# Fitting a minibinder to an XRE family regulator

A phenylalanine on a helix, just ahead of a loop rich in alanine and proline, marked the site that concerns us here. It belonged to our target, an XRE family transcriptional regulator from Synechococcus elongatus. Every structure and every change in binding came from computational modelling, and none was measured.

The target: MSKLFAATAAERASRLATLLQEFRFQVHKPLFESAGLAAPPLSKRQLSQLLGVSPTLIVKYENAEIDPLDIRWGLMNRIAEVLGLSLDELNGVFSGQQDSSALLERSQKKSNRRSS

The starting binder, 66 residues long: SIASFLRLKAEMERDFSRSKSFQEFLALARKYQQIFESDPNSTPADFHAFLRFLGEEFDGLRTRLQ

Predicted structure:
């Protein structure tokens, strides 16, 4: 908690950008790589559709223009849901305590199960 | 240079737009990946262009299957 505020707005925004980009490049890997194929990324337009936001907003996120502390609670919950992460895990990424690539890999292994 | 990709683009557009299932789509993806991998004139830029194209076509397929 205190480490989230110790990070600057620019640091948090950069980590959100990296998190979303890594998600887009990793999400199709289970399907394609199991078939022996290179996996195309999820497009920014598709991500905007999953999150229910404009493509322009996704561009702003991936350009590190938005501090995640300024994102509305409802949209942050939707981001967590789409990425398969908890809000605590998201805050760990934004604070620099958690590696986004490692968290996304773990989430993909558990995507078939609901957590309580 | 993406000359190898551009030479195949129209053919790929026709093939992928006709795919009706994930299975058909993956078979097409395998066909063209093998073509790029076996072509001595193909560059890493050609393959990068192919992956971007594949991502857009996959999005189109998901929309058609909804």
């Amino acid at each position: 908690m205190s480490k989230l505020f110790a990070a600057t707005a620019a640091e948090r925004a950069s980590r959100l950008a990296t998190l979303l980009q890594e998600f887009r490049f990793q999400v199709h890997k289970p399907l394609f790589e199991s078939a022996g194929l290179a996996a195309p990324p999820l497009s920014k337009r598709q991500l905007s559709q999953l999150l229910g936001v404009s493509p322009t907003l996704i561009v702003k996120y991936e350009n590190a223009e938005i501090d995640p502390l300024d994102i509305r609670w409802g949209l942050m919950n939707r981001i967590a849901e789409v990425l398969g992460l908890s809000l605590d895990e998201l805050n760990g990424v934004f604070s620099g305590q958690q590696d986004s690539s490692a968290l996304l890999e773990r989430s993909q292994k558990k995507s078939n199960r609901r957590s309580s | 240079s993406i000359a190898s990709f551009l030479r195949l683009k129209a053919e790929m557009e026709r093939d992928f737009s006709r795919s009706k299932s994930f299975q058909e789509f993956l078979a097409l993806a395998r066909k063209y990946q093998q073509i790029f991998e076996s072509d001595p004139n193909s560059t890493p830029a050609d393959f990068h262009a192919f992956l971007r194209f594949l991502g857009e076509e996959f999005d189109g397929l998901r929309t058609r299957l909804q």

The binder presented two helices to the site. From its second helix, Phe25, Leu26, Arg30 and Gln33 covered the target from Leu31 and that phenylalanine, Phe32, through to Ala38. From its third, Phe47, Leu51, Leu54 and Phe58 supplied more nonpolar packing, while Glu56 and Asp59 reached target Arg45 and Gln46. Each variant was compared with its parent, the best design up to that point.

## Leu26 to Asp, Arg30 to Met, Phe58 to Leu and Arg62 to Met

Per the model, these four mutations probably impaired recognition of the target severely. In the parent, binder Leu26 and Phe58 both rested against target Leu31 and Phe32, but the variant could not be placed reliably. A charge in that oily patch was a plausible culprit, though the mutations were not separated.

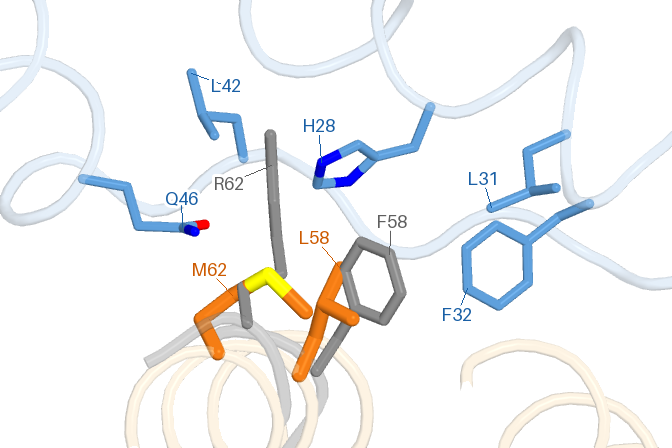
Phe58 to Leu and Arg62 to Met, overlaid on the parent's pose near target His28, Phe32 and Leu42, with old side chains gray, new ones orange and target residues blue. Each close-up shows one of several predicted models, with close polar atoms joined by dashes; a bond that most other predictions lack is treated as absent in the text.

## Arg62 to Gln

As far as predicted binding went, Arg62 to Gln was detrimental. The arginine, on the third helix, had only grazed target His28 and Leu42, and the glutamine held no lasting contact. In this parent, the shorter side chain may have lacked the reach.

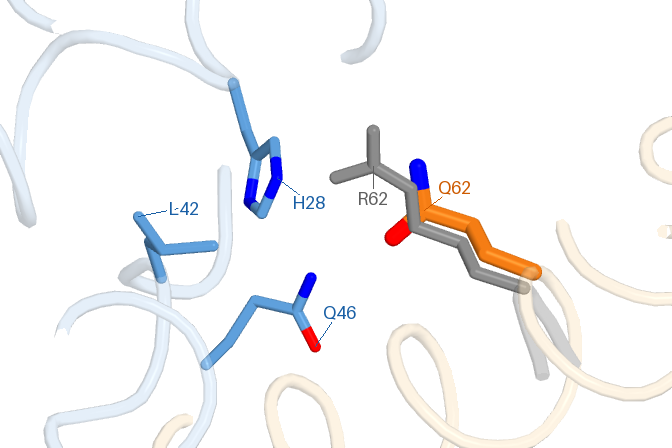
Arg62 to Gln, with target His28, Leu42 and Gln46.

## Phe58 to Leu

Introducing Phe58 to Leu brought a decline in predicted binding. The leucine still met target His28 and Phe32 but lost Leu31, and new packing between binder Arg62 and target His28 did not compensate. The broad aromatic ring probably covered this helical surface more fully.

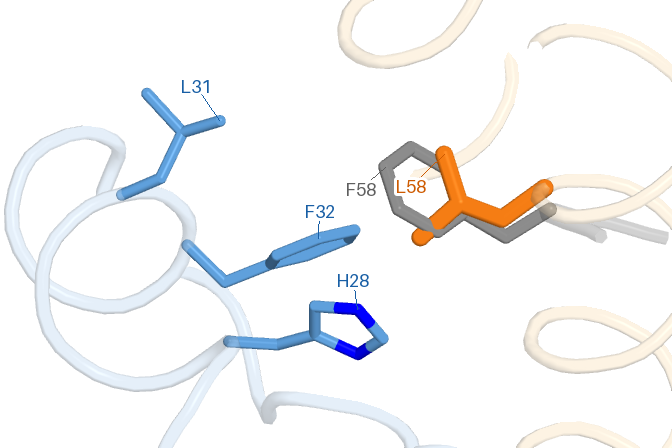
Phe58 to Leu, beside target His28, Leu31 and Phe32.

## Ala29 to Val, Arg30 to Tyr, Leu51 to Trp and Asp59 to Glu

The binder bearing these mutations was predicted to underperform the parent by a wide margin. Binder Ala29 and Arg30 had lain by target Leu37, Leu51 by target Ala38, and Asp59 by target Gln46. No dependable arrangement emerged afterward, perhaps because the added bulk crowded the target's loop.

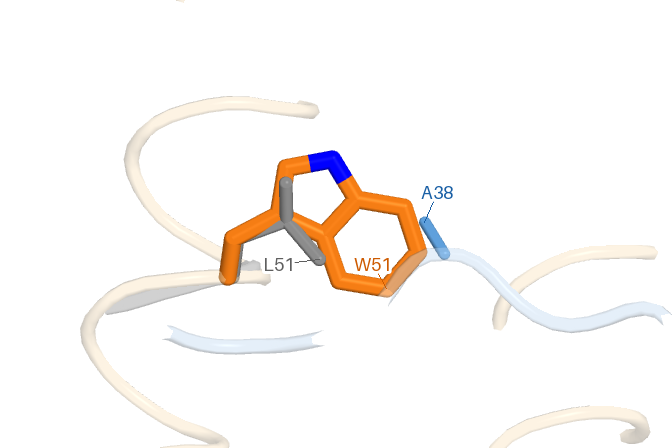
Leu51 to Trp, overlaid on the parent's pose beside target Ala38.

## Leu51 to Tyr

With Leu51 to Tyr swapped in, the design ended up a far weaker binder in the model. The leucine had nestled against target Ala38, and this mutation alone left the binder's position uncertain. A large ring with a polar tip seemed a poor match for that small methyl group, consistent with the earlier variant containing tryptophan.

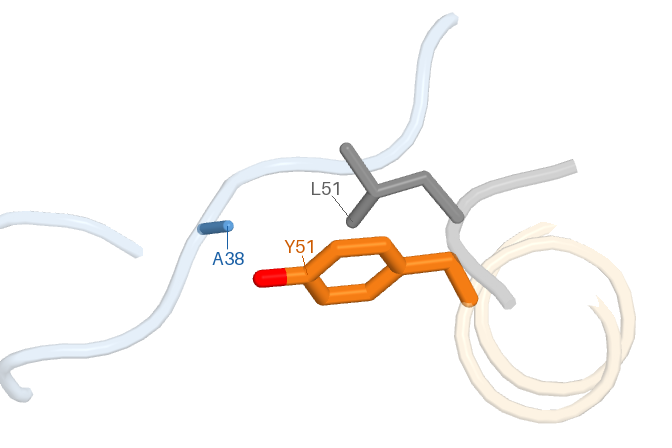
Leu51 to Tyr, with target Ala38.

## Ala29 to Met, Arg30 to Val, Gly55 to Trp and Glu56 to Gln

Basically, this combination pushed predicted binding steeply downward, and no convincing complex formed. Binder Gly55 had lain close to target Pro40 and Pro41, where tryptophan might not fit. The mutations also removed the side chains that had hydrogen bonded to target Ala35 and formed a salt bridge with target Arg45, so several causes were possible.

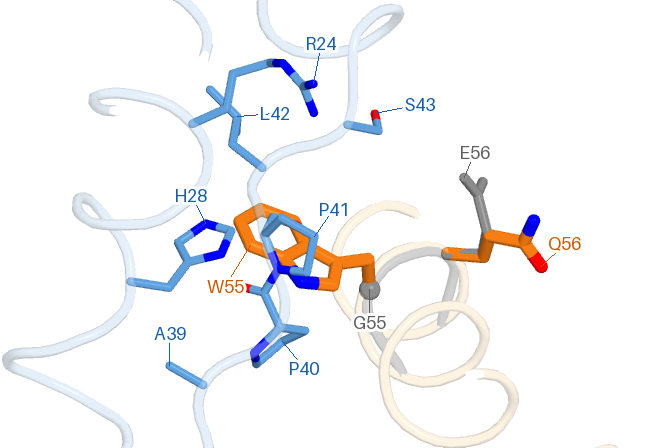
Gly55 to Trp and Glu56 to Gln, overlaid on the parent's pose near target Pro40, Pro41 and Ser43.

## Gln33 to Lys

According to the model, Gln33 to Lys probably did great harm to recognition. The glutamine had leaned on target Leu37 and hydrogen bonded to the backbone of target Ala38, whereas the lysine variant found no settled position. An amide can both donate and accept hydrogen bonds, while lysine only donates, which may explain the preference.

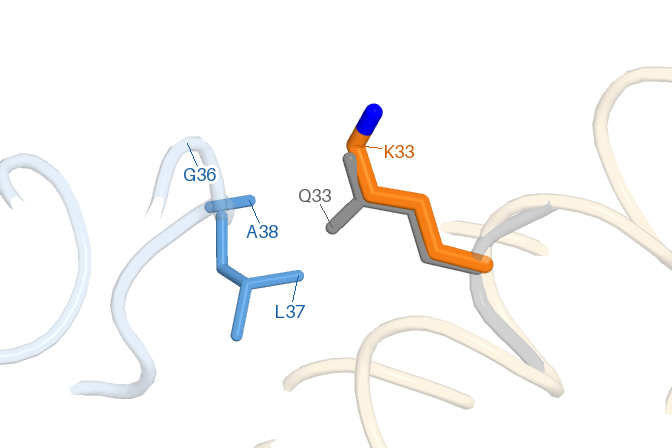
Gln33 to Lys, overlaid on the parent's pose by target Gly36, Leu37 and Ala38.

## Ala29 to Ser, Phe47 to His, Gly55 to Ser and Asp59 to Met

For computed binding, this set was strongly detrimental, and the new contacts could not be trusted. Binder Ala29, Phe47 and Gly55 had faced the nonpolar stretch from target Leu37 to Pro41. Making them more polar may have hurt, as might replacing the aspartate next to target Gln46.

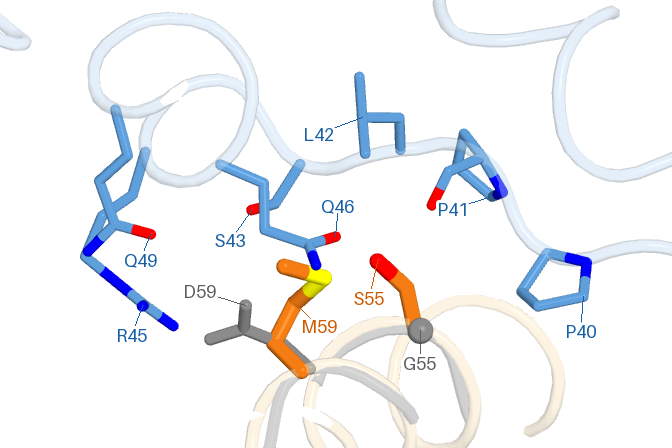
Gly55 to Ser and Asp59 to Met, overlaid on the parent's pose near target Pro41, Arg45 and Gln46.

## Arg30 to Leu, Glu56 to Lys, Phe58 to Glu and Arg62 to Gly

What these mutations gave was a sharp decline in predicted binding, with no clear docking geometry. A negative charge replaced the ring against target Leu31 and Phe32, and a positive one replaced the partner of target Arg45. Either could have contributed, and the starting design remained the parent.

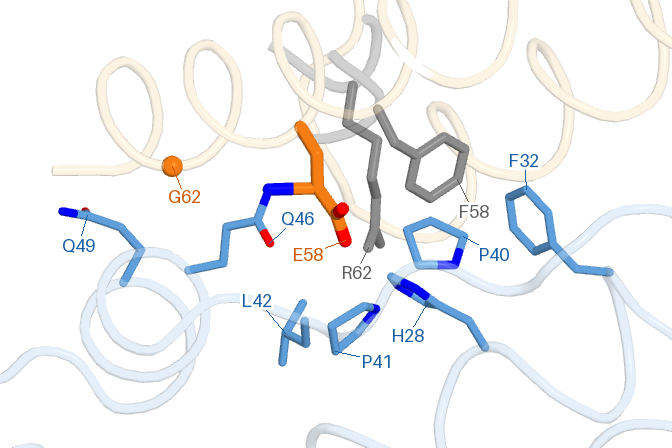
Phe58 to Glu and Arg62 to Gly, with target His28, Phe32, Leu42 and Gln46.

## Phe22 to Leu

The binder bearing Phe22 to Leu outperformed the parent in the model. The phenylalanine, on the second helix, had made no consistent contact, but the leucine settled against target Leu31. Its smaller, branched shape apparently suited the edge of the nonpolar patch. This variant became the parent.

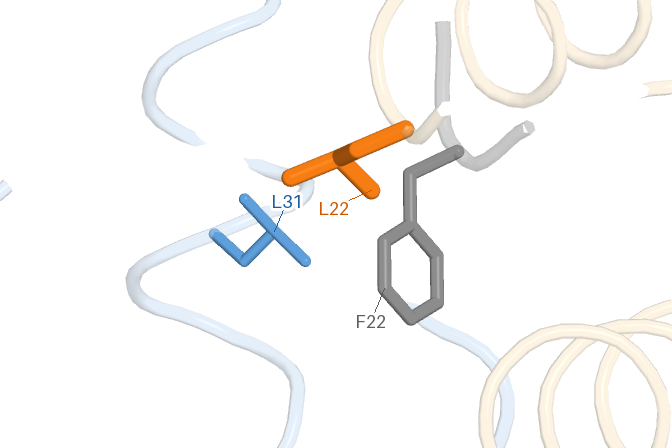
Phe22 to Leu, beside target Leu31.

## Gly55 to Phe

Swapping in Gly55 to Phe left a much weaker predicted binder. In the new parent, the glycine's backbone had hydrogen bonded to target Gln46, a sign of how closely the third helix approached. The variant had no reliable placement, probably because there was no room for a ring.

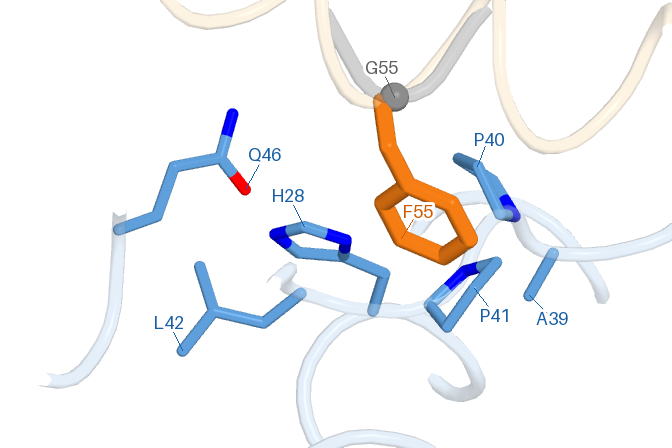
Gly55 to Phe, overlaid on the parent's pose near target Pro40, Pro41 and Gln46.

## Leu54 to Tyr

In essence, Leu54 to Tyr pushed modelled binding downward. The tyrosine kept the leucine's contacts with target Phe32 and Pro40 and added a hydrogen bond to the backbone of target Ala38, while binder Ala29 gained packing against target Leu37. So why the decline? Binder Arg30 lost its hydrogen bond to the backbone of target Ala35, suggesting that accommodating the ring disturbed the neighboring fit.

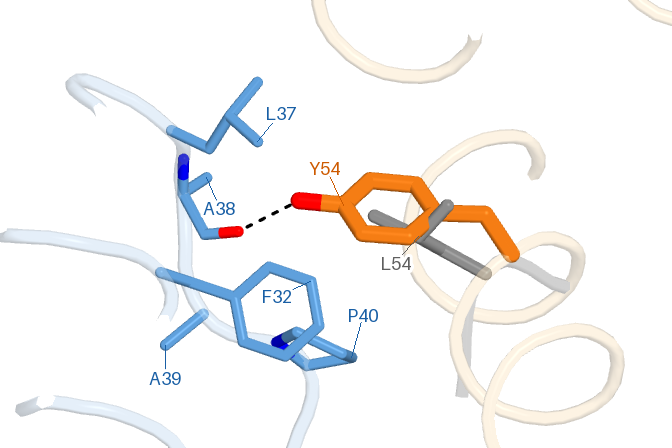
Leu54 to Tyr, with target Phe32, Ala38 and Pro40.

## Leu26 to Ala, Gln33 to Ala, Asp59 to Asn and Arg62 to Met

Per the model, these mutations probably impaired recognition badly, leaving no credible complex. The alanines cut back side chains that had covered target Phe32 and Leu37, and methionine could not reproduce the hydrogen bond that binder Arg62 made to target His28 in this parent. The losses may have added up.

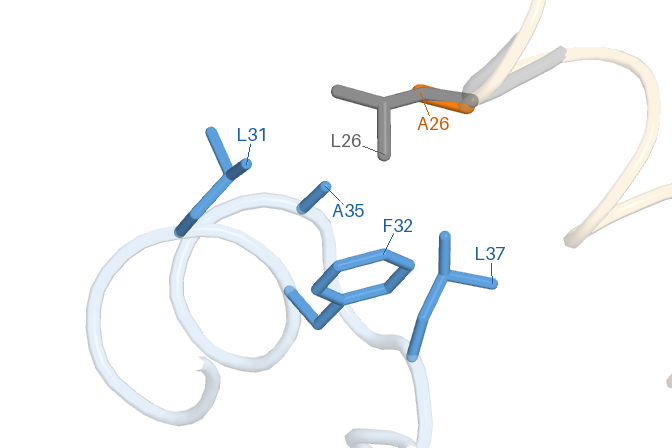
Leu26 to Ala, overlaid on the parent's pose among target Leu31, Phe32, Ala35 and Leu37.

## Arg52 to Glu

Where predicted binding was concerned, Arg52 to Glu was beneficial. The arginine, on the third helix, had lacked a regular partner, whereas the glutamate formed a salt bridge with target Arg24 and lay against target Phe25. Binder His48 and Leu51 joined it on that ring, and binder Asp59 gained a hydrogen bond to target Ser43.

The bridge from binder Glu56 to target Arg45 was lost, but the charge reversal seemed to have opened up more of the target's helix. This mutation was carried forward.

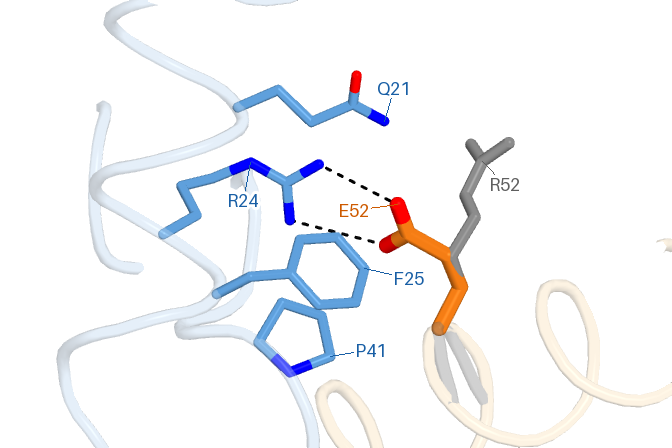
Arg52 to Glu, with the old binder overlaid on the new pose near target Gln21, Arg24 and Phe25.

## Phe25 to Asp, Phe47 to Ile, Leu54 to Ser and Gly55 to Glu

Introducing these binder mutations brought a large fall in computed binding. The first three positions had touched target Phe32, Ala38 and Pro40, respectively, and the variant could not be docked with any certainty. Charged and polar groups probably sat poorly on that nonpolar surface, though no single mutation could be blamed.

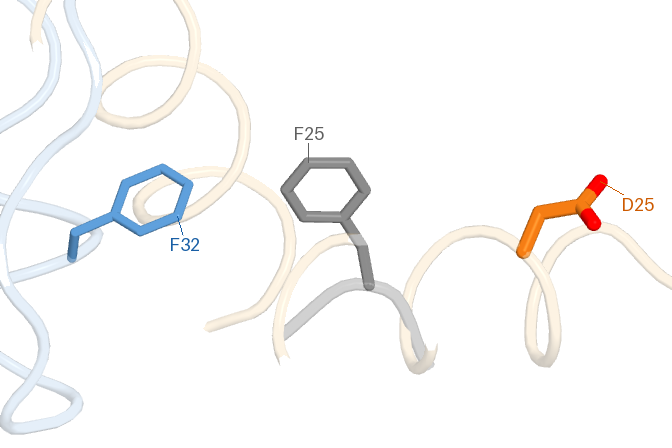
Binder Phe25 to Asp, overlaid on the parent's pose beside target Phe32.

## Ser4 to Val, Ser19 to Ala, Glu56 to Arg and Arg62 to Gln

The binder carrying these four was predicted to outperform the parent, and all were kept. Binder positions 4, in the first helix, and 19, in a loop, made no sustained target contact before or after. Glu56 had skimmed target Ser43 and Lys44, and its replacement only skimmed Ser43. Position 62 traded glancing contacts for a hydrogen bond to target Gln46, and binder Asp59 gained packing against target Ser43.

Remember that Arg62 to Gln alone had lowered predicted binding in the starting design. Its effect may have depended on its surroundings, or the other mutations may have supplied the gain.

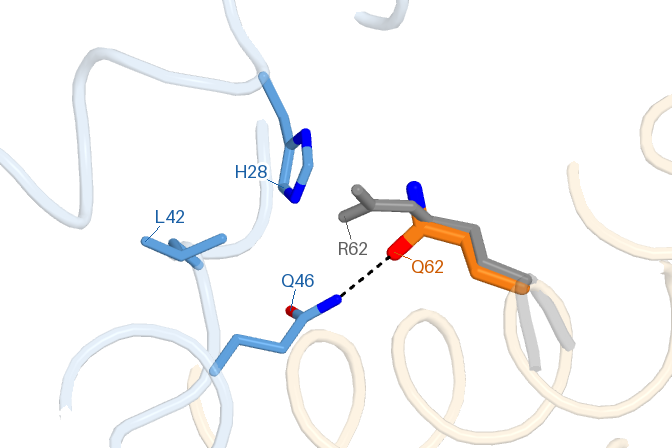
Arg62 to Gln, near target His28, Leu42 and Gln46.

## Leu26 to Tyr

With Leu26 to Tyr in place, the binder ended up far weaker by prediction. The tyrosine retained contact with target Phe32 and Leu37 and also reached Ala35, but binder Leu22 came off target Leu31, and binder Gln33 lost its packing against target Leu37. The larger ring may have wedged its neighbors away, and the parent stood.

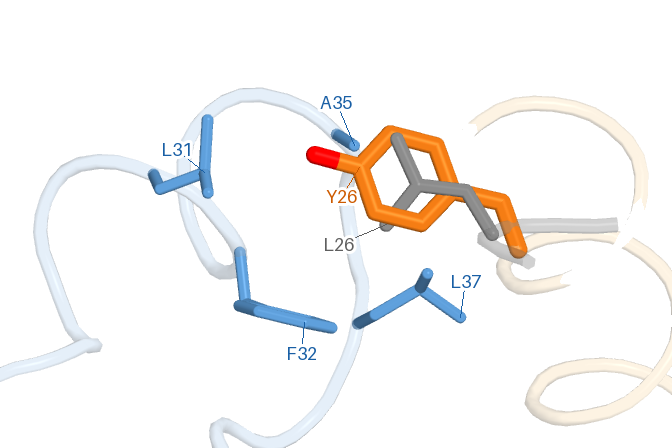
Leu26 to Tyr, among target Leu31, Phe32, Ala35 and Leu37.

## What the target asked of a binder

The best design combined Phe22 to Leu and Arg52 to Glu with Ser4 to Val, Ser19 to Ala, Glu56 to Arg and Arg62 to Gln. Its predicted binding was far better than the start's, and its interface was modelled with confidence.

Its sequence: SIAVFLRLKAEMERDFSRAKSLQEFLALARKYQQIFESDPNSTPADFHAFLEFLGREFDGLQTRLQ

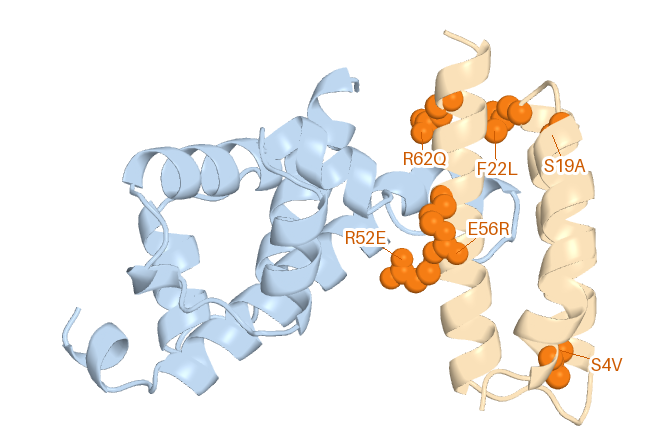
The whole final complex, with the target pale blue, the binder pale orange and side chains that differ from the start as orange spheres.

What should you take away? The predictions favored a closely fitted nonpolar center: leucines at binder positions 22, 26, 51 and 54 and phenylalanines at 25, 47 and 58, covering target Leu31, Phe32 and the following loop. Binder Arg30 and Gln33 held that loop's approach and backbone through hydrogen bonds to target Ala35 and Ala38.

Around that center, they favored glutamate at binder position 52 opposite target Arg24, despite the nearby negative charge of target Glu62. Binder Asp59 ended up hydrogen bonded to target Ser43 and salt bridged to target Arg45, while the preferred polar residue at binder position 62 remained less certain.

The predictions argued against tyrosine at binder positions 26, 51 and 54, lysine at 33, shrinking Phe58 to leucine and adding bulk at Gly55. Less directly, they discouraged charges in the nonpolar center, favoring them at the rim where an opposite charge was within reach.